Client: The target is Beta-Ig-H3/fasciclin from Streptomyces.

Target sequence: MLTLARLARLGLAVGAAAVLAAGLSTSAQAATGALRYFSISGQEFRITNPSDNVCINLQVRPDLIANQTDKTMSVYSGADCTAFVLNLEPGRSVAHIGGPRSVRFIG

Starting nanobody sequence: QLQLVESGGGLVQAGGSMRLSCAASGSISGYIVGWHRQAPGKQRELVAAISGTSTIADDSVKGRFTISRDNTKNTVYLQMNSLKVEDTAVYYCARFSGRGGYPAYWGQGTQVTVSS

Computed backbone of the complex, before any changes:
Amino acid sequence: MLTLARLARLGLAVGAAAVLAAGLSTSAQAATGALRYFSISGQEFRITNPSDNVCINLQVRPDLIANQTDKTMSVYSGADCTAFVLNLEPGRSVAHIGGPRSVRFIG
Amino acid sequence: QLQLVESGGGLVQAGGSMRLSCAASGSISGYIVGWHRQAPGKQRELVAAISGTSTIADDSVKGRFTISRDNTKNTVYLQMNSLKVEDTAVYYCARFSGRGGYPAYWGQGTQVTVSS
Repeated sequence: MLTLARLARLGLAVGAAAVLAAGLSTSAQAATGALRYFSISGQEFRITNPSDNVCINLQVRPDLIANQTDKTMSVYSGADCTAFVLNLEPGRSVAHIGGPRSVRFIG
Repeated sequence: QLQLVESGGGLVQAGGSMRLSCAASGSISGYIVGWHRQAPGKQRELVAAISGTSTIADDSVKGRFTISRDNTKNTVYLQMNSLKVEDTAVYYCARFSGRGGYPAYWGQGTQVTVSS
């Protein structure tokens, strides 16, 4: 019957897609949540689900930075993750730390 | 010279509520305003902050503390609910710096003591 043959082929295609999805699981290399930071004039900037293990240069030097993600964030005073300042744990925020320039989420 | 005056602190039983106020002698519109606390032997830590309508709360107080502001009164509030003994600290209001990031303006602090 046409329906049994179609179900068998669809089942195999679904199985193959599941294998391909497992092979593509590298796309899960990101923190979940938001990095939020605020300029000295109070303007908010936000990066949602930031990639981990890559350096992120901030658009401005913030007066306040908040790690509202599930991963620890290393904070740097220089661009391109130079001049380490501190690690900011999930759910923590800091202010008045000299206007950091870049961050890196630790995966 | 901007002056910040905290009020509303005192003694409260665990599980109770308290509202702190921070009255500014000048405009706080367009600035980040934050509540910090310092427990004995600990570093001063940011508890909550507000910028415009955007708010931040540290995970240790998320869901229990709410920051708000009334720009017409130049006043920022911290509503503290479900208070715990570990919330015992001196609470400071600060207006974050404008240009240059220096200096921040701090209030004198108000003591909050949570008894079991």

Consultant: All structures and outcomes here are model-based predictions, untested by experiment.

Client: The binder's S51, in CDR2, rests against target F38 and hydrogen-bonds to the backbone of target G42, while P103, in CDR3, has no steady contact. Does S51P+P103S weaken or strengthen binding?

Consultant: It strengthens predicted binding greatly, and this variant becomes the reference. P51 meets target F38 and L64, and S103 grazes target D63 and H96. Binder Y102 gains target I40 and R61, while binder S54 and T55 lose their hydrogen bonds and S54 leaves F38. The proline ring may suit that hydrophobic patch, but neither change can be credited alone.

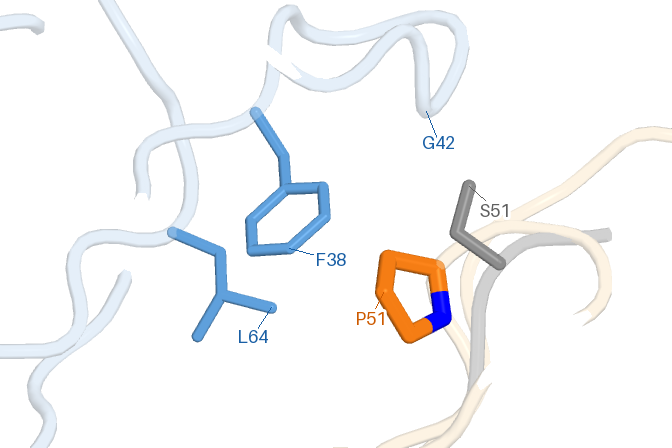
S51P, with the old side chain in gray, the new one in orange, and target F38, G42 and L64 in blue. These views use one predicted model apiece and draw its polar contacts as dashes; only those that persist from model to model count as bonds in the text.

Client: A49, in CDR2, only brushes target L64. Compared with the reference, does A49R improve binding?

Consultant: No, predicted binding declines sharply, and no reliable pose emerges. A long, charged arginine probably fits poorly beside that leucine.

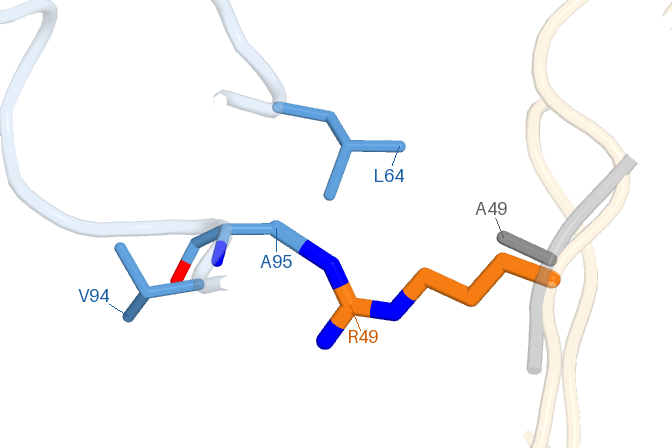
A49R, with target L64, V94 and A95.

Client: I56, also in CDR2, lies against target F38 and A66. Can I order I56M without worrying about losing binding?

Consultant: No, binding is expected to drop steeply, and the binder cannot be placed with confidence. Methionine is hydrophobic too, so the shape of the branched, less flexible isoleucine may be what matters.

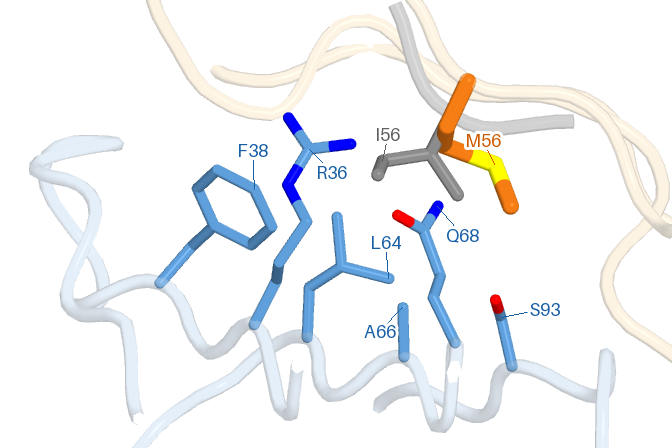
I56M laid onto the reference pose, with target residues including F38, L64 and A66.

Client: I32, in CDR1, touches target G42, and I56 sits on target F38 and A66. Is I32M+I56G a stronger binder than the reference?

Consultant: No, it is predicted to be much weaker, and it docks differently. M32 reaches target D63, L64, A95 and H96, with a backbone hydrogen bond to H96, but G56 holds nothing steadily. Losing the side chain at 56 may remove an anchor, though either change could be responsible.

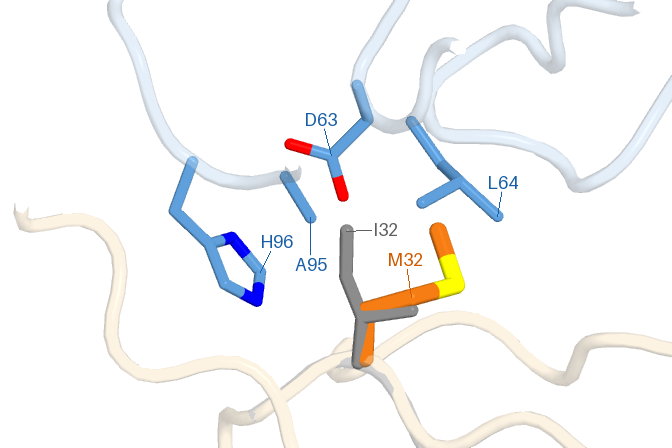
I32M, with the old binder laid onto the new pose beside target D63, L64, A95 and H96.

Client: S103 makes only glancing contact with target D63 and H96. How would S103G change the interaction?

Consultant: It likely wouldn't change it: predicted binding is about level, and the reference keeps serine. G103 forms a backbone hydrogen bond to target D63, which may make up for whatever the serine side chain offers.

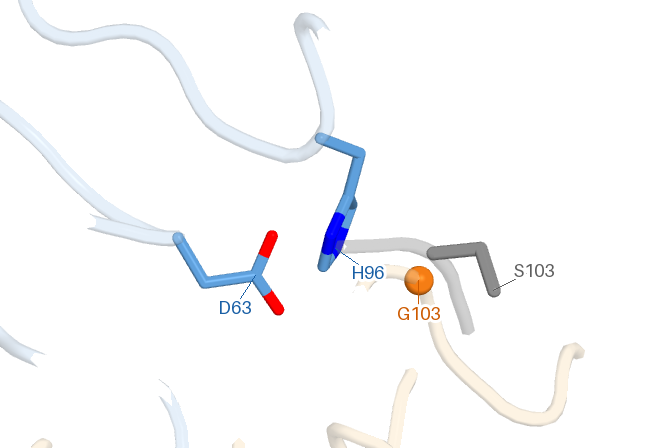
S103G, with target D63 and H96.

Client: T55, in CDR2, just grazes target R36. Does T55L weaken or strengthen binding?

Consultant: It weakens predicted binding severely, leaving no dependable pose. So faint a contact doesn't explain the loss; threonine might instead support the local shape of CDR2.

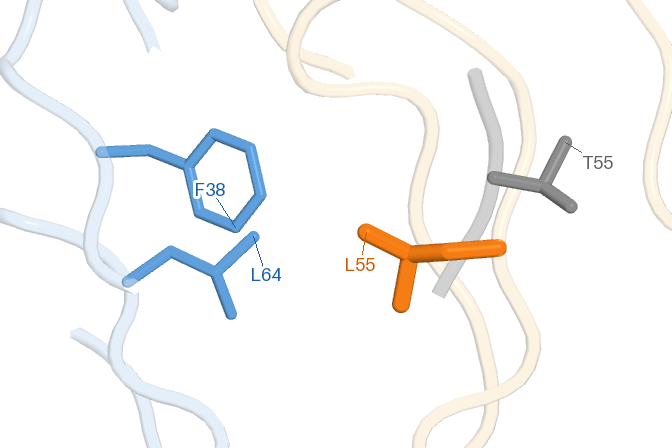
T55L laid onto the reference pose, with target F38 and L64.

Client: Y102, in CDR3, nestles among target I40, R61, P62, D63, G98 and G99, and hydrogen-bonds to the R61 backbone. Does Y102E improve binding over the reference?

Consultant: No, modelled binding declines. E102 has no lasting contact, and binder A104 loses target H96. Glutamate lacks the broad ring that appears to fill this site, and target D63 may repel its charge.

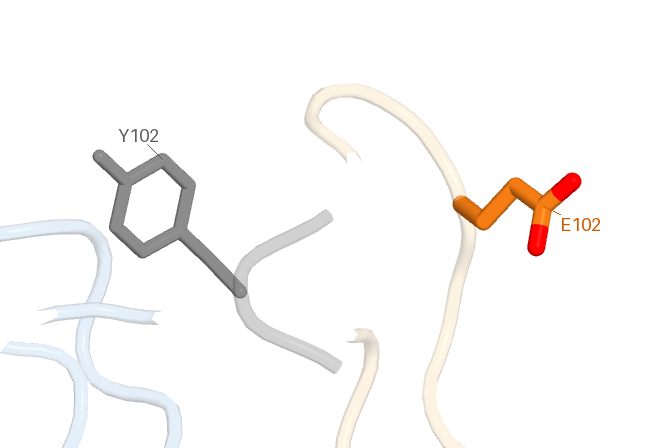
Y102E, with the old binder laid onto the new pose and no target residue near enough to draw.

Client: P51 sits against target F38 and L64. Can I order P51W without risking binding?

Consultant: No, expect a large drop. The binder takes another pose, where W51 meets target S39, I40 and G42 and hydrogen-bonds to the I40 backbone. Tryptophan is probably too bulky for the space proline occupies.

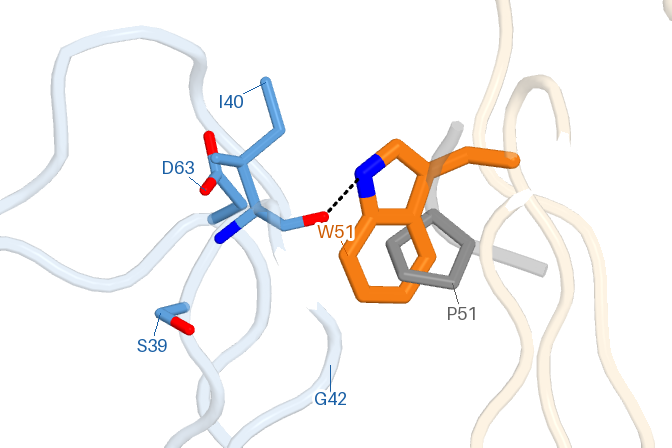
P51W, with the old binder laid onto the new pose beside target S39, I40, G42 and D63.

Client: Back to S103 and its light touch on target D63 and H96. Is S103A a stronger binder than the reference?

Consultant: No, it is computed to be far weaker. The pose changes, and A103 makes a backbone-to-backbone hydrogen bond with target S93. Losing the hydroxyl can't be the whole reason, since glycine is tolerated, and the contacts leave the difference unexplained.

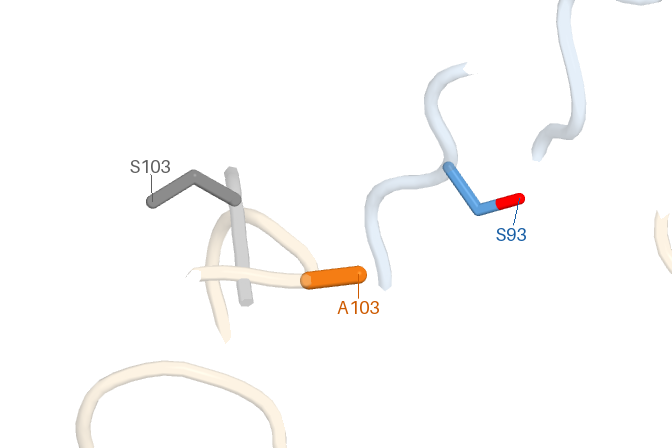
S103A, with the old binder laid onto the new pose beside target S93.

Client: How would P51N, replacing the ring that lies on target F38 and L64, change the interaction?

Consultant: It would weaken it greatly, by prediction. N51 trades both contacts for a hydrogen bond to the backbone of target G42. Binder I32, L46 and S54 pick up target F38, L64 and R36 respectively, without rescuing it. A polar amide seems a poor substitute on this hydrophobic patch.

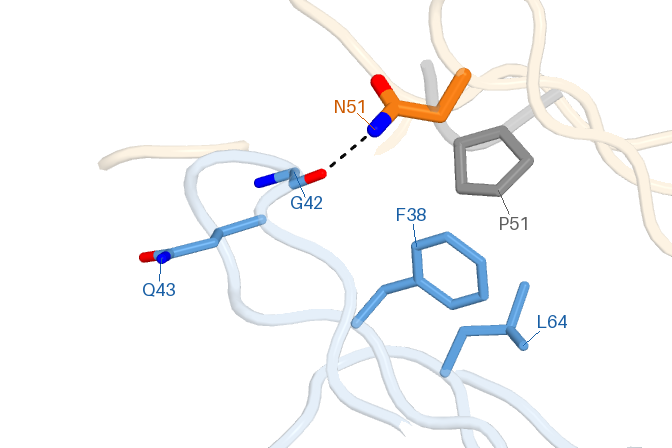
P51N, with target F38, G42, Q43 and L64.

Client: F96, in CDR3, presses on target D63, A95 and H96. Does F96S weaken or strengthen binding?

Consultant: It strengthens predicted binding, so F96S joins the reference. S96 only skims target D63 and H96, while binder Y102 gains a backbone-to-backbone hydrogen bond with target G98. A small polar residue may be more comfortable beside the aspartate and let CDR3 settle against the target's loop.

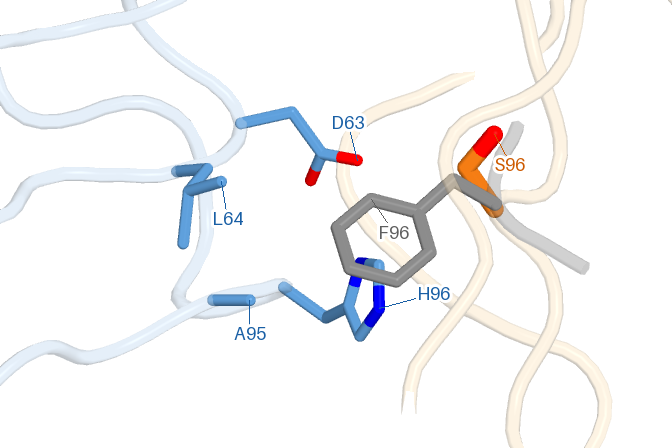
F96S, with target D63, L64, A95 and H96.

Client: In this new reference, P51 still contacts target F38 and L64. Does P51L improve binding?

Consultant: No, predicted binding falls a long way. L51 keeps both partners and binder L46 gains target L64 and V94, but binder I32 leaves target G42 and Y102 loses its bond to target G98. Hydrophobicity alone seems insufficient; proline's compactness or rigid backbone may position the surrounding loops.

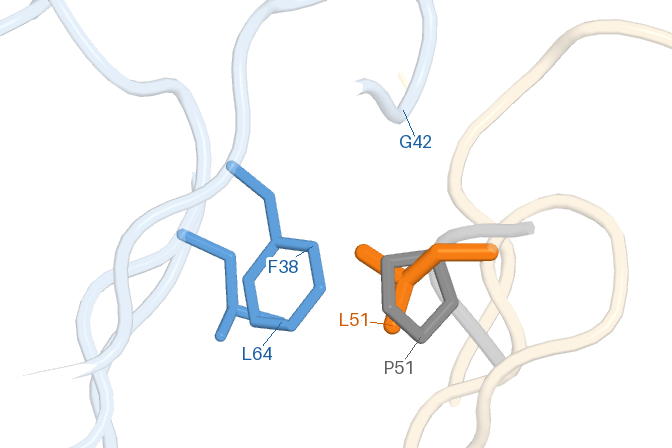
P51L, with target F38, G42 and L64.

Client: I32 now touches target G42 and L64, and I56 touches target F38, L64 and A66. Can I order I32T+I56W and count on keeping binding?

Consultant: No, a large loss is predicted. T32 hydrogen-bonds to target D63, and W56 meets target L64, A66 and S93 but not F38. Binder L46 and S54 gain contacts, yet D58 loses its packing against target R92, D59 its backbone bond to target G91, and Y102 its contact with target I40. Tryptophan's bulk may displace these residues, although the two changes aren't separated here.

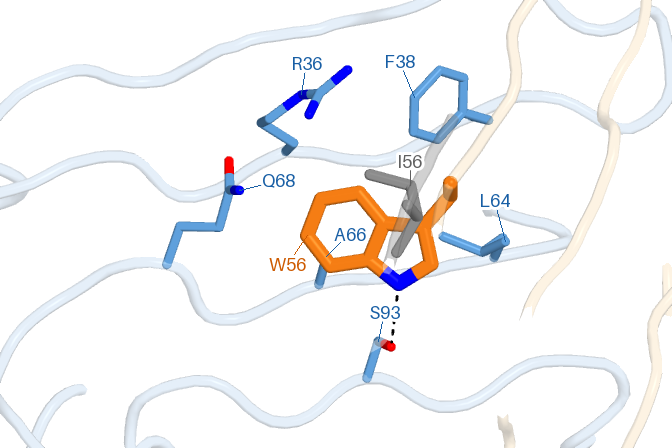
I56W, with target residues including F38, L64, A66 and S93.

Client: With I56 resting on target F38, L64 and A66, is I56V a stronger binder than the reference?

Consultant: No, it is predicted to be equivalent, and isoleucine stays. V56 keeps the same partners, and binder T55 gains a backbone hydrogen bond to target R36. Valine branches near the backbone as isoleucine does, which may explain why it is tolerated and methionine is not.

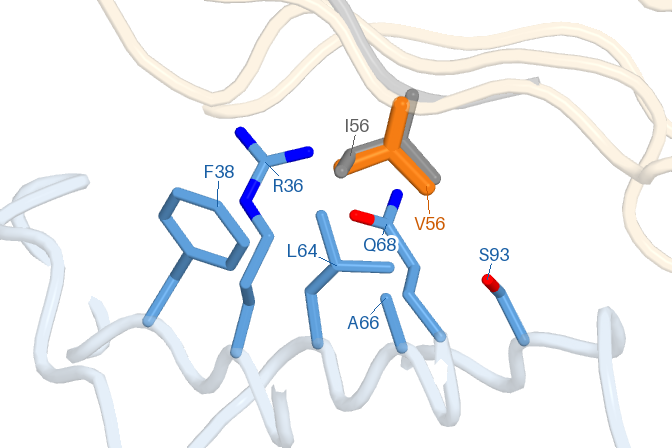
I56V, with target residues including R36, F38, L64 and A66.

Client: In CDR3, S96 skims target D63 and H96, and G101 scarcely reaches target I40. How would S96R+G101L change the interaction?

Consultant: It would be expected to weaken it. R96 touches target I40 and forms a salt bridge with target D63. L101 covers target I40, R61, D63, G98 and G99, with a backbone bond to G98. However, binder Y102 loses its packing against target I40, R61 and P62. The new side chains seem to compete for the tyrosine's site, though neither can be blamed alone.

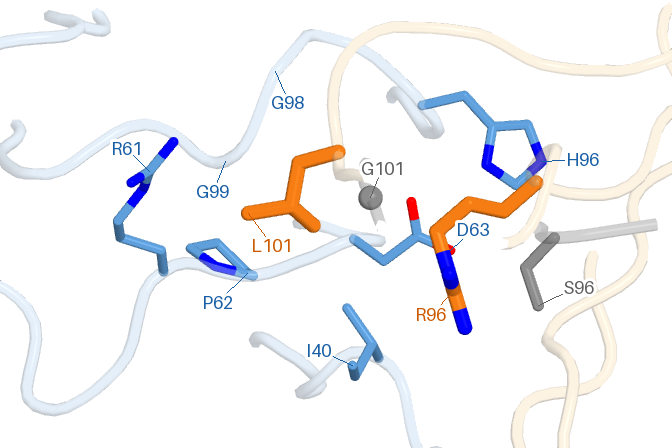
S96R+G101L, with target residues including I40, R61, D63 and G98.

Client: A57, in CDR2, has no consistent contact with the target. Does A57Y weaken or strengthen binding?

Consultant: It strengthens modelled binding and is carried into the reference. Y57 merely brushes target G91. Binder L46 gains target L64 and S54 regains target F38, while P51 loses L64. The tyrosine's own contact hardly explains the gain, so it may act by adjusting how its neighbours sit.

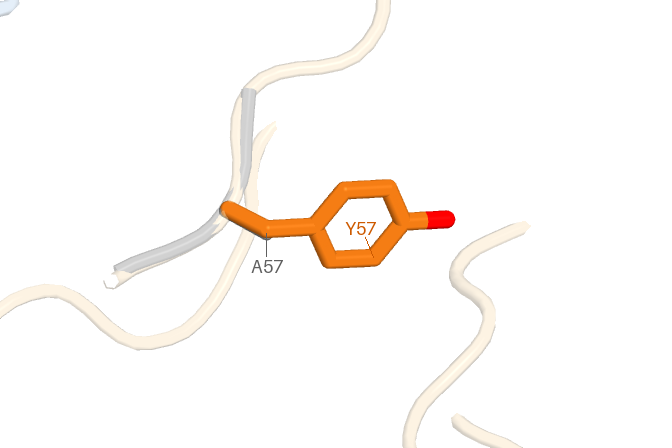
A57Y, with no target residue near enough to draw.

Client: Which variant is best overall?

Consultant: S51P+A57Y+F96S+P103S, which has a confidently modelled interface and is predicted to bind far better than the start.

Its sequence: QLQLVESGGGLVQAGGSMRLSCAASGSISGYIVGWHRQAPGKQRELVAAIPGTSTIYDDSVKGRFTISRDNTKNTVYLQMNSLKVEDTAVYYCARSSGRGGYSAYWGQGTQVTVSS

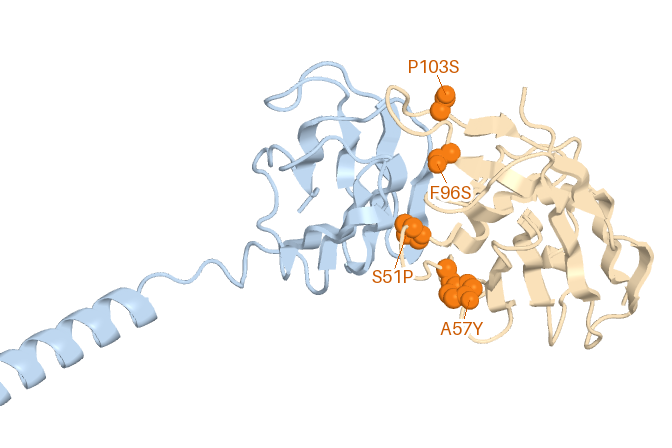
The whole final complex, with the target in pale blue, the binder in pale orange and the side chains that differ from the start as orange spheres.

Client: What does this target want from a binder?

Consultant: The predictions favor compact hydrophobic side chains on the target's strand residues F38, L64 and A66: proline at binder position 51, and isoleucine or valine at 56. Nearby, they favor keeping A49 and T55 and placing tyrosine at 57.

In CDR3, they favor tyrosine at 102, lying among the target's loops at I40, R61, P62 and G98 and forming backbone bonds with I97 and G98. Small residues suit its surroundings: serine at 96, and serine or glycine at 103.

Other binder contacts appear in the model but are never varied. The acidic E45 and D58 form salt bridges with target R92, D59 bonds to the backbone of target G91, L46 covers target L64, S93 and V94, and A104 and W106 rest on target H96.

The predictions disfavor arginine at 49; tryptophan, asparagine or leucine at 51; leucine at 55; methionine at 56; glutamate at 102; and alanine at 103. They also disfavor the pairs I32M+I56G, I32T+I56W and S96R+G101L. Added contacts tend not to help when they come with a different pose or a loosened Y102.